The site on this bacterial exopolyphosphatase poses a problem of mixed chemistry. A helix displays aromatic and aliphatic side chains, while the strands and loops around it add amides, carboxylates and backbone groups. A binder has to cover the greasy surface while paying for any water it strips from the polar groups. The binder here is a nanobody, numbered sequentially along its chain and not by an antibody scheme. All structures and binding outcomes below are computed, and none is measured.

Target sequence: MSEEKRRLVTRADFDGVVCGALFNELDMIGDIVFAEPSDMQQGRFPVSDKDISANLPYVEGIHLCFDHHISEMERVGEKDNLIIDANAPSATRVIYSHFGGKESFPITFNRRL

Starting nanobody: QLQLVETGGGLVKPGGSLRLSCVVSGFTSKILNMAWVRQAPGKELEWVSTIIEGIGGTYYEDSVRGRFTISTDNAKNTLYLQMSSLKPEDTAVYYCARLLTPIFYIATWKNPWGQGTQVTVSS

Backbone model:
Amino acid sequence: MSEEKRRLVTRADFDGVVCGALFNELDMIGDIVFAEPSDMQQGRFPVSDKDISANLPYVEGIHLCFDHHISEMERVGEKDNLIIDANAPSATRVIYSHFGGKESFPITFNRRL
Amino acid sequence: QLQLVETGGGLVKPGGSLRLSCVVSGFTSKILNMAWVRQAPGKELEWVSTIIEGIGGTYYEDSVRGRFTISTDNAKNTLYLQMSSLKPEDTAVYYCARLLTPIFYIATWKNPWGQGTQVTVSS
Repeated sequence: MSEEKRRLVTRADFDGVVCGALFNELDMIGDIVFAEPSDMQQGRFPVSDKDISANLPYVEGIHLCFDHHISEMERVGEKDNLIIDANAPSATRVIYSHFGGKESFPITFNRRL
Repeated sequence: QLQLVETGGGLVKPGGSLRLSCVVSGFTSKILNMAWVRQAPGKELEWVSTIIEGIGGTYYEDSVRGRFTISTDNAKNTLYLQMSSLKPEDTAVYYCARLLTPIFYIATWKNPWGQGTQVTVSS
């Protein structure tokens, strides 16, 4: 059986849209929606196991959550579906590294900038 | 190698319109996943708009939604930003960028950008 595509929930900023591009490259998502951190934390933005979040507070029931802020680990503790790398400069970098880096994202068009 | 050349900026009165263009060269395949960012004097870079082919289409920062339109012409390898109802706070140098290339430069705001094009909105 094929895995259902998820909805990416992220912030309306550059890191968030690049996260969307990464998950799209992996064929893992079918939609991108934006939420504010407070709406996630206060339960005003409903999530489920159909959702992946990036750079937003962890919410119980989510499929996967990617973050680069150590404060999130401190807030909720370790979770099997919470991937945090406090040394990463962005949530985009956490996702890139988690899914195998260059082997999974062969960006052959861009040699140098 | 990748080159991005922005044009179309200028001086415009509040309420006016401009269309920015970004010609992309140095690729051997179609251009996908493009963005516009801007920087006002003394301010940090601000994301404006992104186009992601396939799943989502177009995305906008809240302050420009409904006023700006991002589009592409793949036959010409050109990205556009149609700006209308311009306000003084839109004054900035505007840059185009390709997402995912290289991801850490884009995601960390390190400069992969070109010269940009100046937009000035003033009475």

The first mutant combines I52N and I55V in CDR2 with I103R and I106R in CDR3. In the starting design, I52 rests on target A21, and I55 on target N24, I29 and I32. Binder I103 touches target L22, T92, Y96 and I107, and binder I106 touches target F14 and V18. The predicted effect on binding is unfavorable, and no reliable pose emerges. Putting an amide and two charges against mostly nonpolar surface is a plausible cost, but the mutations cannot be separated here.

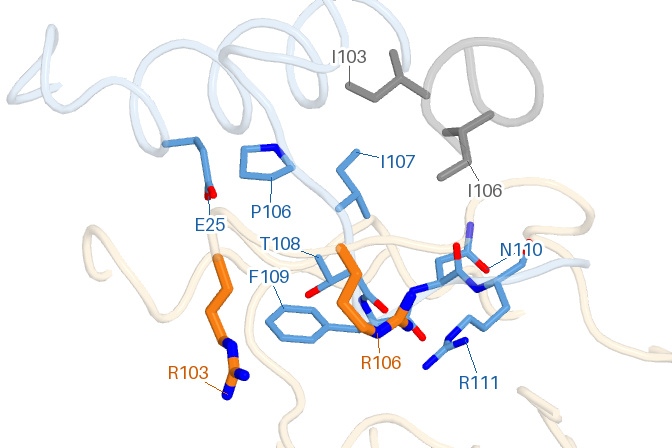
I103R and I106R overlaid on the earlier pose near target E25 and P106 through R111, with old side chains gray, new ones orange and target residues blue. Here and below, any dashes link polar atoms that lie close in one sampled model; the description keeps to bonds found in a majority of the models.

Y59M replaces a CDR2 tyrosine that lies against I32 and F34 on a target strand. With methionine present, the binder's hold is expected to loosen. The mutant cannot be placed with confidence. A flexible thioether probably covers this patch less well than a flat aromatic ring.

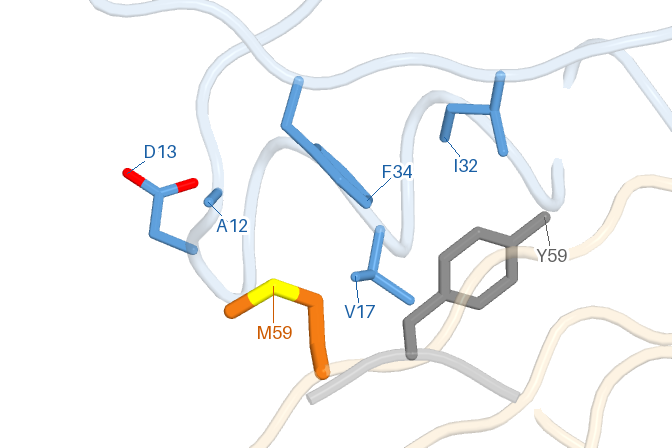
Y59M with target A12, D13, V17, I32 and F34.

L99A shortens a CDR3 leucine that sits on F14 and V18 of the target helix. The variant shows reduced predicted binding, and its position on the target is uncertain. A lone methyl group likely falls short of the hydrophobic surface that leucine buries.

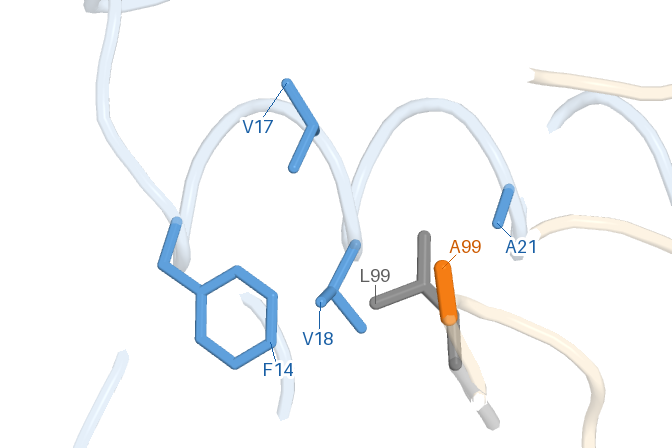
L99A overlaid on the earlier pose, with target F14, V17, V18 and A21.

I52N, now alone, alters the CDR2 side chain that covers target A21. Modelled binding comes out weaker than for the running best, with no dependable structure to inspect. Asparagine is close to isoleucine in size, so the likely cost is polarity: the methyl group of alanine offers an amide no hydrogen bond.

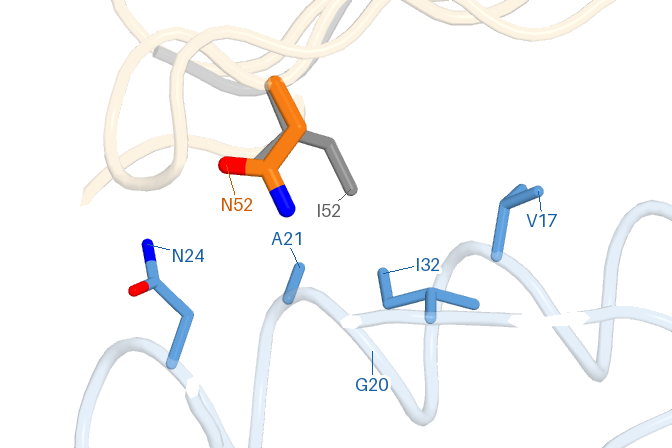
I52N overlaid on the earlier pose, with target V17, G20, A21, N24 and I32.

S29I puts a branched hydrocarbon in CDR1, where serine only grazes target F109. Its computed effect on binding is unfavorable. The pose is unresolved, and the faint original contact does not explain the result.

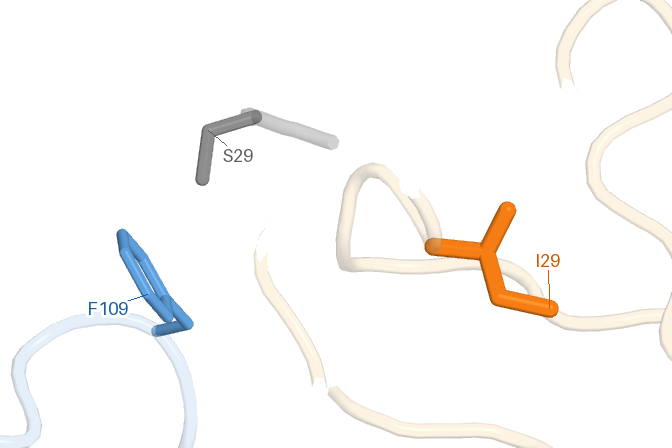
S29I overlaid on the earlier pose, with target F109.

I52P exchanges the isoleucine over target A21 for proline. Provided proline is there, the predicted hold loosens, and no convincing complex forms. Proline restricts the backbone and has less reach, so it may distort CDR2 while giving up the same nonpolar contact as asparagine.

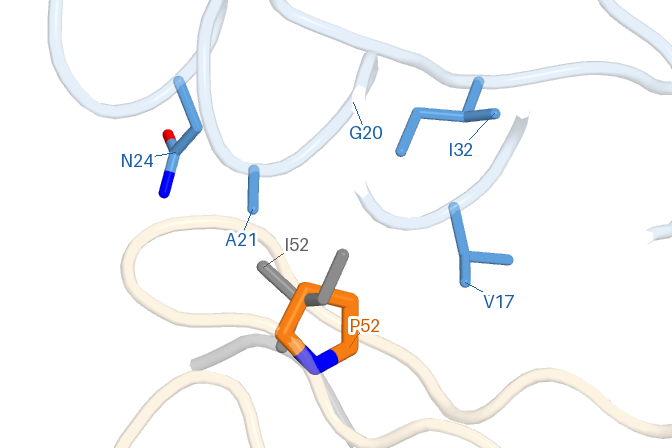
I52P overlaid on the earlier pose, with target V17, G20, A21, N24 and I32.

The next mutant carries I55V, L99A, L100Y and I103R. Binder I55 meets target N24, I29 and I32, while binder L99 and L100 span target F14, V18, A21 and L22. Binder I103 reaches target L22, T92, Y96 and I107. This variant shows reduced binding in the prediction and has no trustworthy pose. L99A is unfavorable alone and may be reason enough, which leaves the other mutations unjudged. The starting design remains the running best.

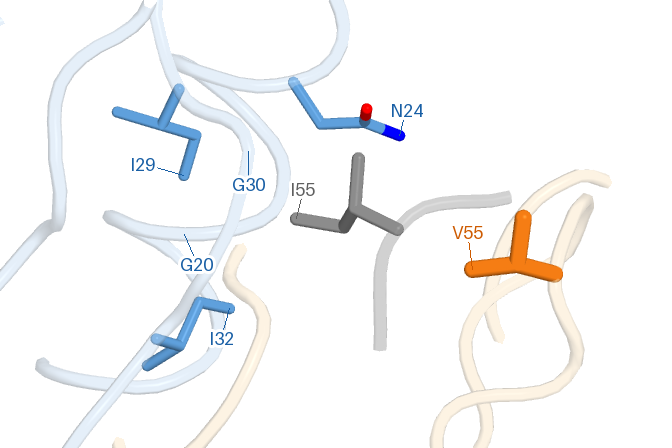
I55V overlaid on the earlier pose, with target G20, N24, I29, G30 and I32.

I55L, G56S and Y59F in CDR2 come together with T101A in CDR3. Beforehand, I55 touches target N24, I29 and I32, and G56 has no steady partner. Y59 lies on target I32 and F34, and T101 on target N110. With these mutations, predicted binding comes out far stronger than for the running best, and all four are carried forward.

The nanobody shifts on the target. L55 keeps the old partners and adds target G30, S56 brushes target D31, and F59 stays on target I32 and F34. A101 forms a main-chain hydrogen bond with the backbone of target T108. Elsewhere, framework V37 gains target F14, binder F27 and R98 leave target F109, and binder I103 leaves target T92. The smaller residue at 101 may let CDR3 lie closer along the target strand, though no single mutation can take the credit.

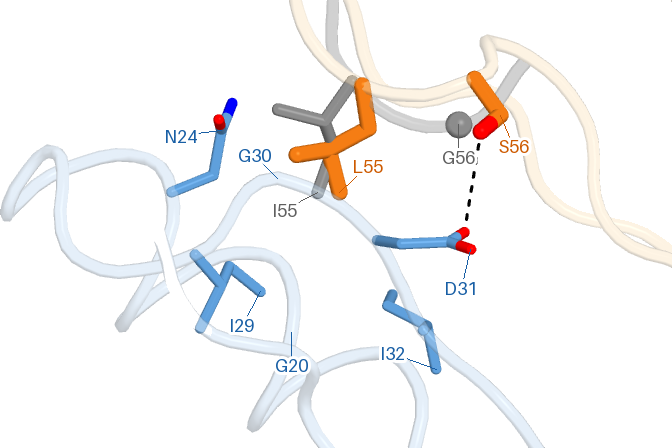
I55L and G56S with target G20, N24, I29, G30, D31 and I32.

On this background, I52M, L99W, A101L and P102I are made together. Binder I52 now touches target A21 and N24. Binder L99 covers target F14, V18 and A21 and pairs its backbone with that of target N110. A101 bonds to target T108, and P102 skims target P106, I107 and T108. The predicted effect is strongly unfavorable, and the binder finds no clear placement. Larger side chains at 99 and 101 could push CDR3 away from its backbone partners, but the other two mutations may also contribute.

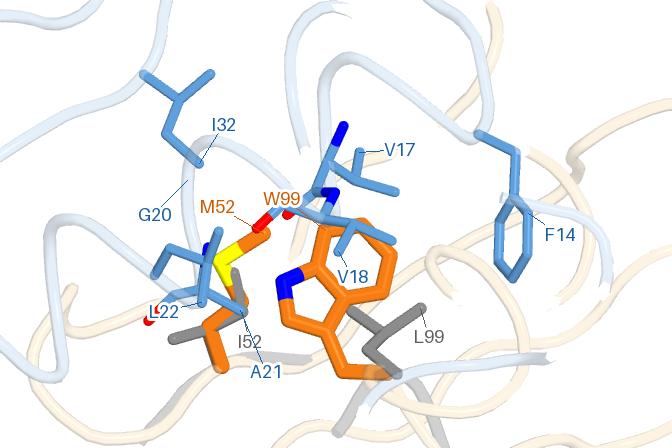
L99W and I52M overlaid on the earlier pose, with target F14, V17, V18, G20, A21, L22 and I32.

Another mutant joins I52N and L99A to the reversions L55I and F59Y. Binder I52 and L99 both sit on the target helix, L55 lies among target N24, I29, G30 and I32, and F59 covers target I32 and F34. With this set present, the hold is expected to loosen greatly. No pose is reliable enough to give new contacts. I52N and L99A are each unfavorable in the starting design, so they are the likeliest causes, and the result says little about either reversion.

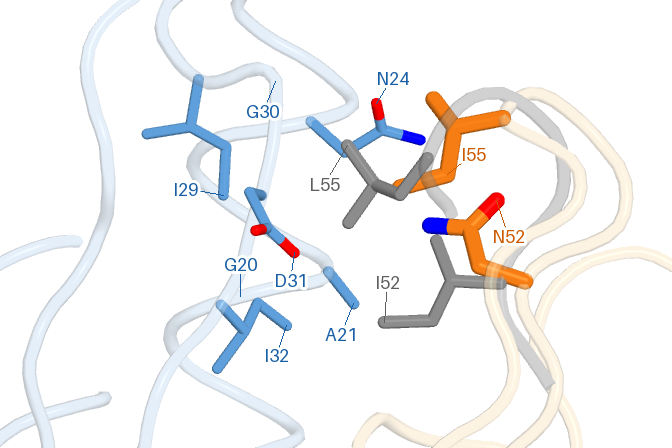
L55I and I52N overlaid on the earlier pose, with target G20, A21, N24 and I29 through I32.

P112Q changes the end of CDR3, where proline leans on target N110. The variant shows improved predicted binding and becomes the running best. Q112 keeps that contact and adds a hydrogen bond to target N110 involving the backbone. Binder R98 gains a similar bond to the same residue, and framework L45 and W113 both reach target L113. Removing the proline ring frees a backbone NH and relaxes the chain, which may matter more than the glutamine side chain does.

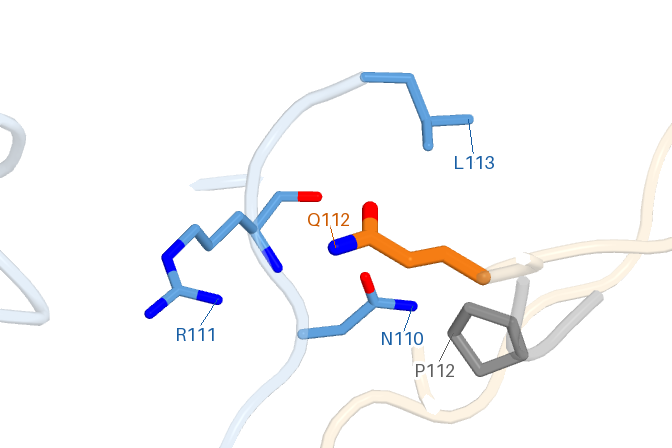
P112Q with target N110, R111 and L113.

G54R places a long cationic side chain in CDR2, where glycine makes only glancing contact with target N24. Computed binding comes out far weaker than for the running best, and the complex is poorly defined. So light a contact does not account for the loss. The loop may need a backbone shape that glycine adopts easily, or it may lack room for arginine.

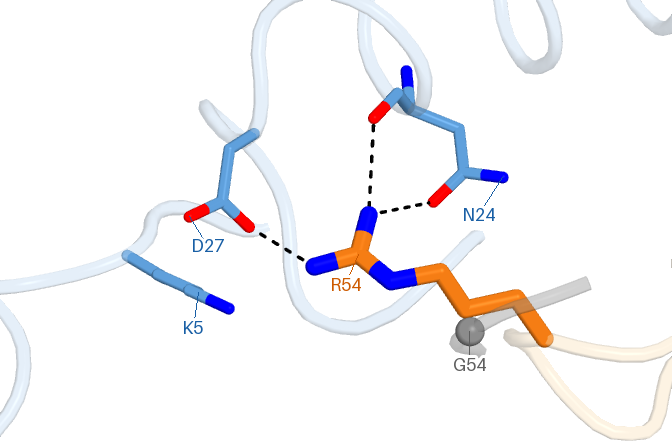
G54R with target K5, N24 and D27.

T50W enlarges a CDR2 residue that sits against target V17. The modelled effect on binding is strongly unfavorable, with no credible pose. Since threonine already reaches the helix, an indole probably cannot fit without forcing the surfaces apart.

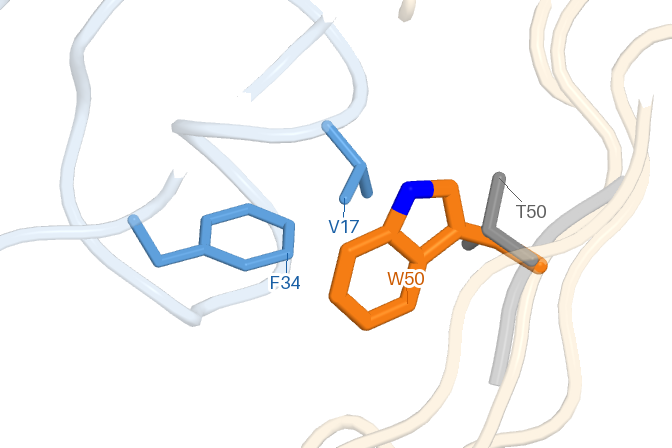
T50W overlaid on the earlier pose, with target V17 and F34.

L99I moves the branch point of a side chain that now touches target F14, V17, V18 and A21, at a position whose backbone bonds to target N110. With isoleucine present, the predicted hold loosens. I99 keeps target F14 and V18 but loses V17, A21 and the hydrogen bond, and binder I103 loses contact with target K102. The two isomers are similarly greasy, so shape is the likely cause: branching next to the backbone seems to fit this spot less well.

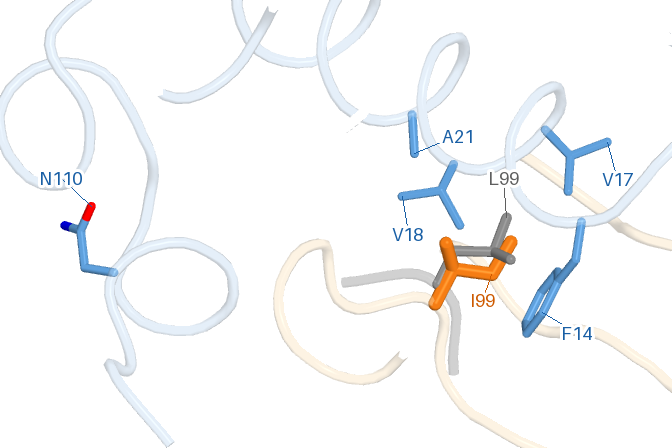
L99I with target F14, V17, V18, A21 and N110.

F59W, L99N, L100F and P102M are tested as a group. Binder F59 lies on target I32 and F34, and L99 has the helix contacts and backbone bond just described. L100 touches target A21, I107 and F109, and P102 grazes target P106 and I107. The variant shows greatly reduced predicted binding.

The pose moves. N99 is off the hydrophobic patch and only brushes target E25, P106 and I107, while F100 takes over target F14, V17, V18 and A21. W59 keeps the strand contacts and adds target V17, and M102 lightly meets target Y96, F105 and I107. Binder N33, F104 and Y105 gain target N24, F14 and V18, respectively, but framework L45 loses target L113 and framework W47 loses target A12 and F34. One reading is that a polar residue at 99 lets CDR3 slip out of register and the new contacts fail to compensate, although that mutation is not isolated.

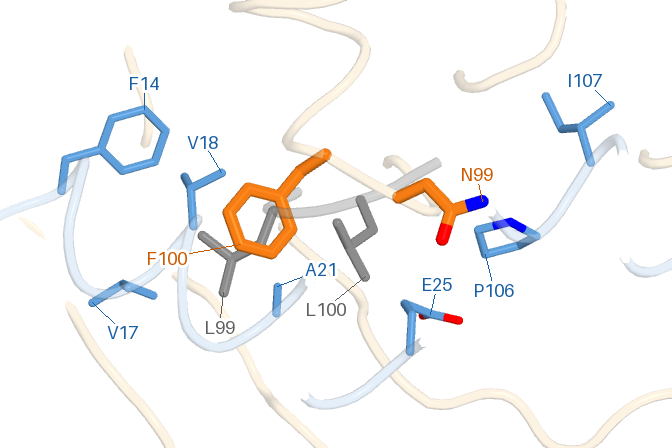
L100F and L99N with target F14, V17, V18, A21, E25, P106 and I107.

F59Y, on its own, returns a hydroxyl to the ring lying on target I32 and F34. Predicted binding comes out stronger than for the running best, and the mutation is kept. Y59 retains the packing and forms hydrogen bonds to target D31 and the backbone of target I32, while binder L100 gains target E25. Tyrosine appears to suit both the nonpolar side chains and the polar groups of this strand. It also suggests that the earlier gain in the mutant containing Y59F comes from the accompanying mutations.

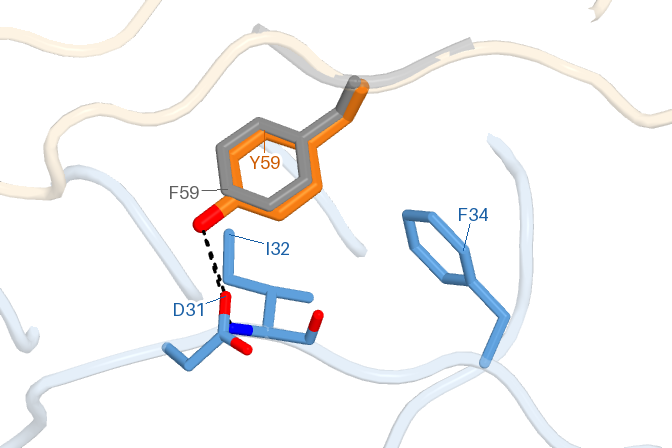
F59Y with target D31, I32 and F34.

This mutant is the best design overall, differing from the start by I55L, G56S, T101A and P112Q. It ranks far above the start in predicted binding, and its modelled interface is of moderate confidence.

Final nanobody: QLQLVETGGGLVKPGGSLRLSCVVSGFTSKILNMAWVRQAPGKELEWVSTIIEGLSGTYYEDSVRGRFTISTDNAKNTLYLQMSSLKPEDTAVYYCARLLAPIFYIATWKNQWGQGTQVTVSS

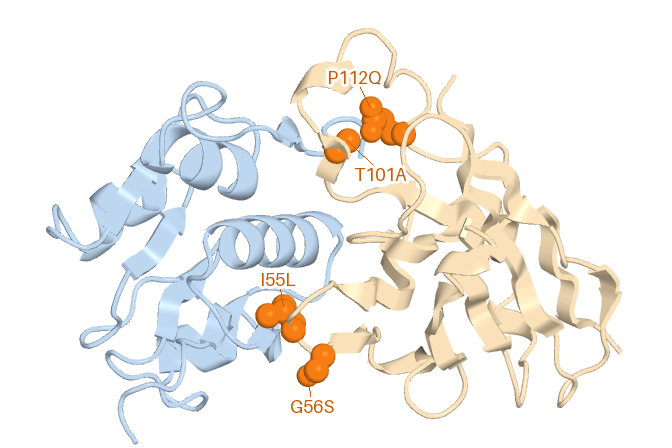
The final complex, with the target pale blue, the binder pale orange and the side chains that differ from the start as orange spheres.

The predictions favor a binder that covers target F14, V17, V18 and A21 with closely fitting, mostly nonpolar side chains. Leucine at binder 99 is central and is preferred to both alanine and isoleucine. Isoleucine is preferred to asparagine or proline at 52, and compact threonine to tryptophan at 50, with framework V37 and W47 extending the cover. At the target strand bearing D31, I32 and F34, the favored residue at binder 59 is tyrosine, which both packs and hydrogen bonds. Nearby L55 and S56 are supported only as part of a group.

Along target P106 to N110, the models favor a CDR3 that can make backbone hydrogen bonds, as it does through R98, L99, A101 and I103, with glutamine in place of proline at 112. They argue against polar residues on the hydrophobic face of the helix, and against bulk added where the binder has small residues, as with isoleucine at 29, tryptophan at 50 or arginine at 54.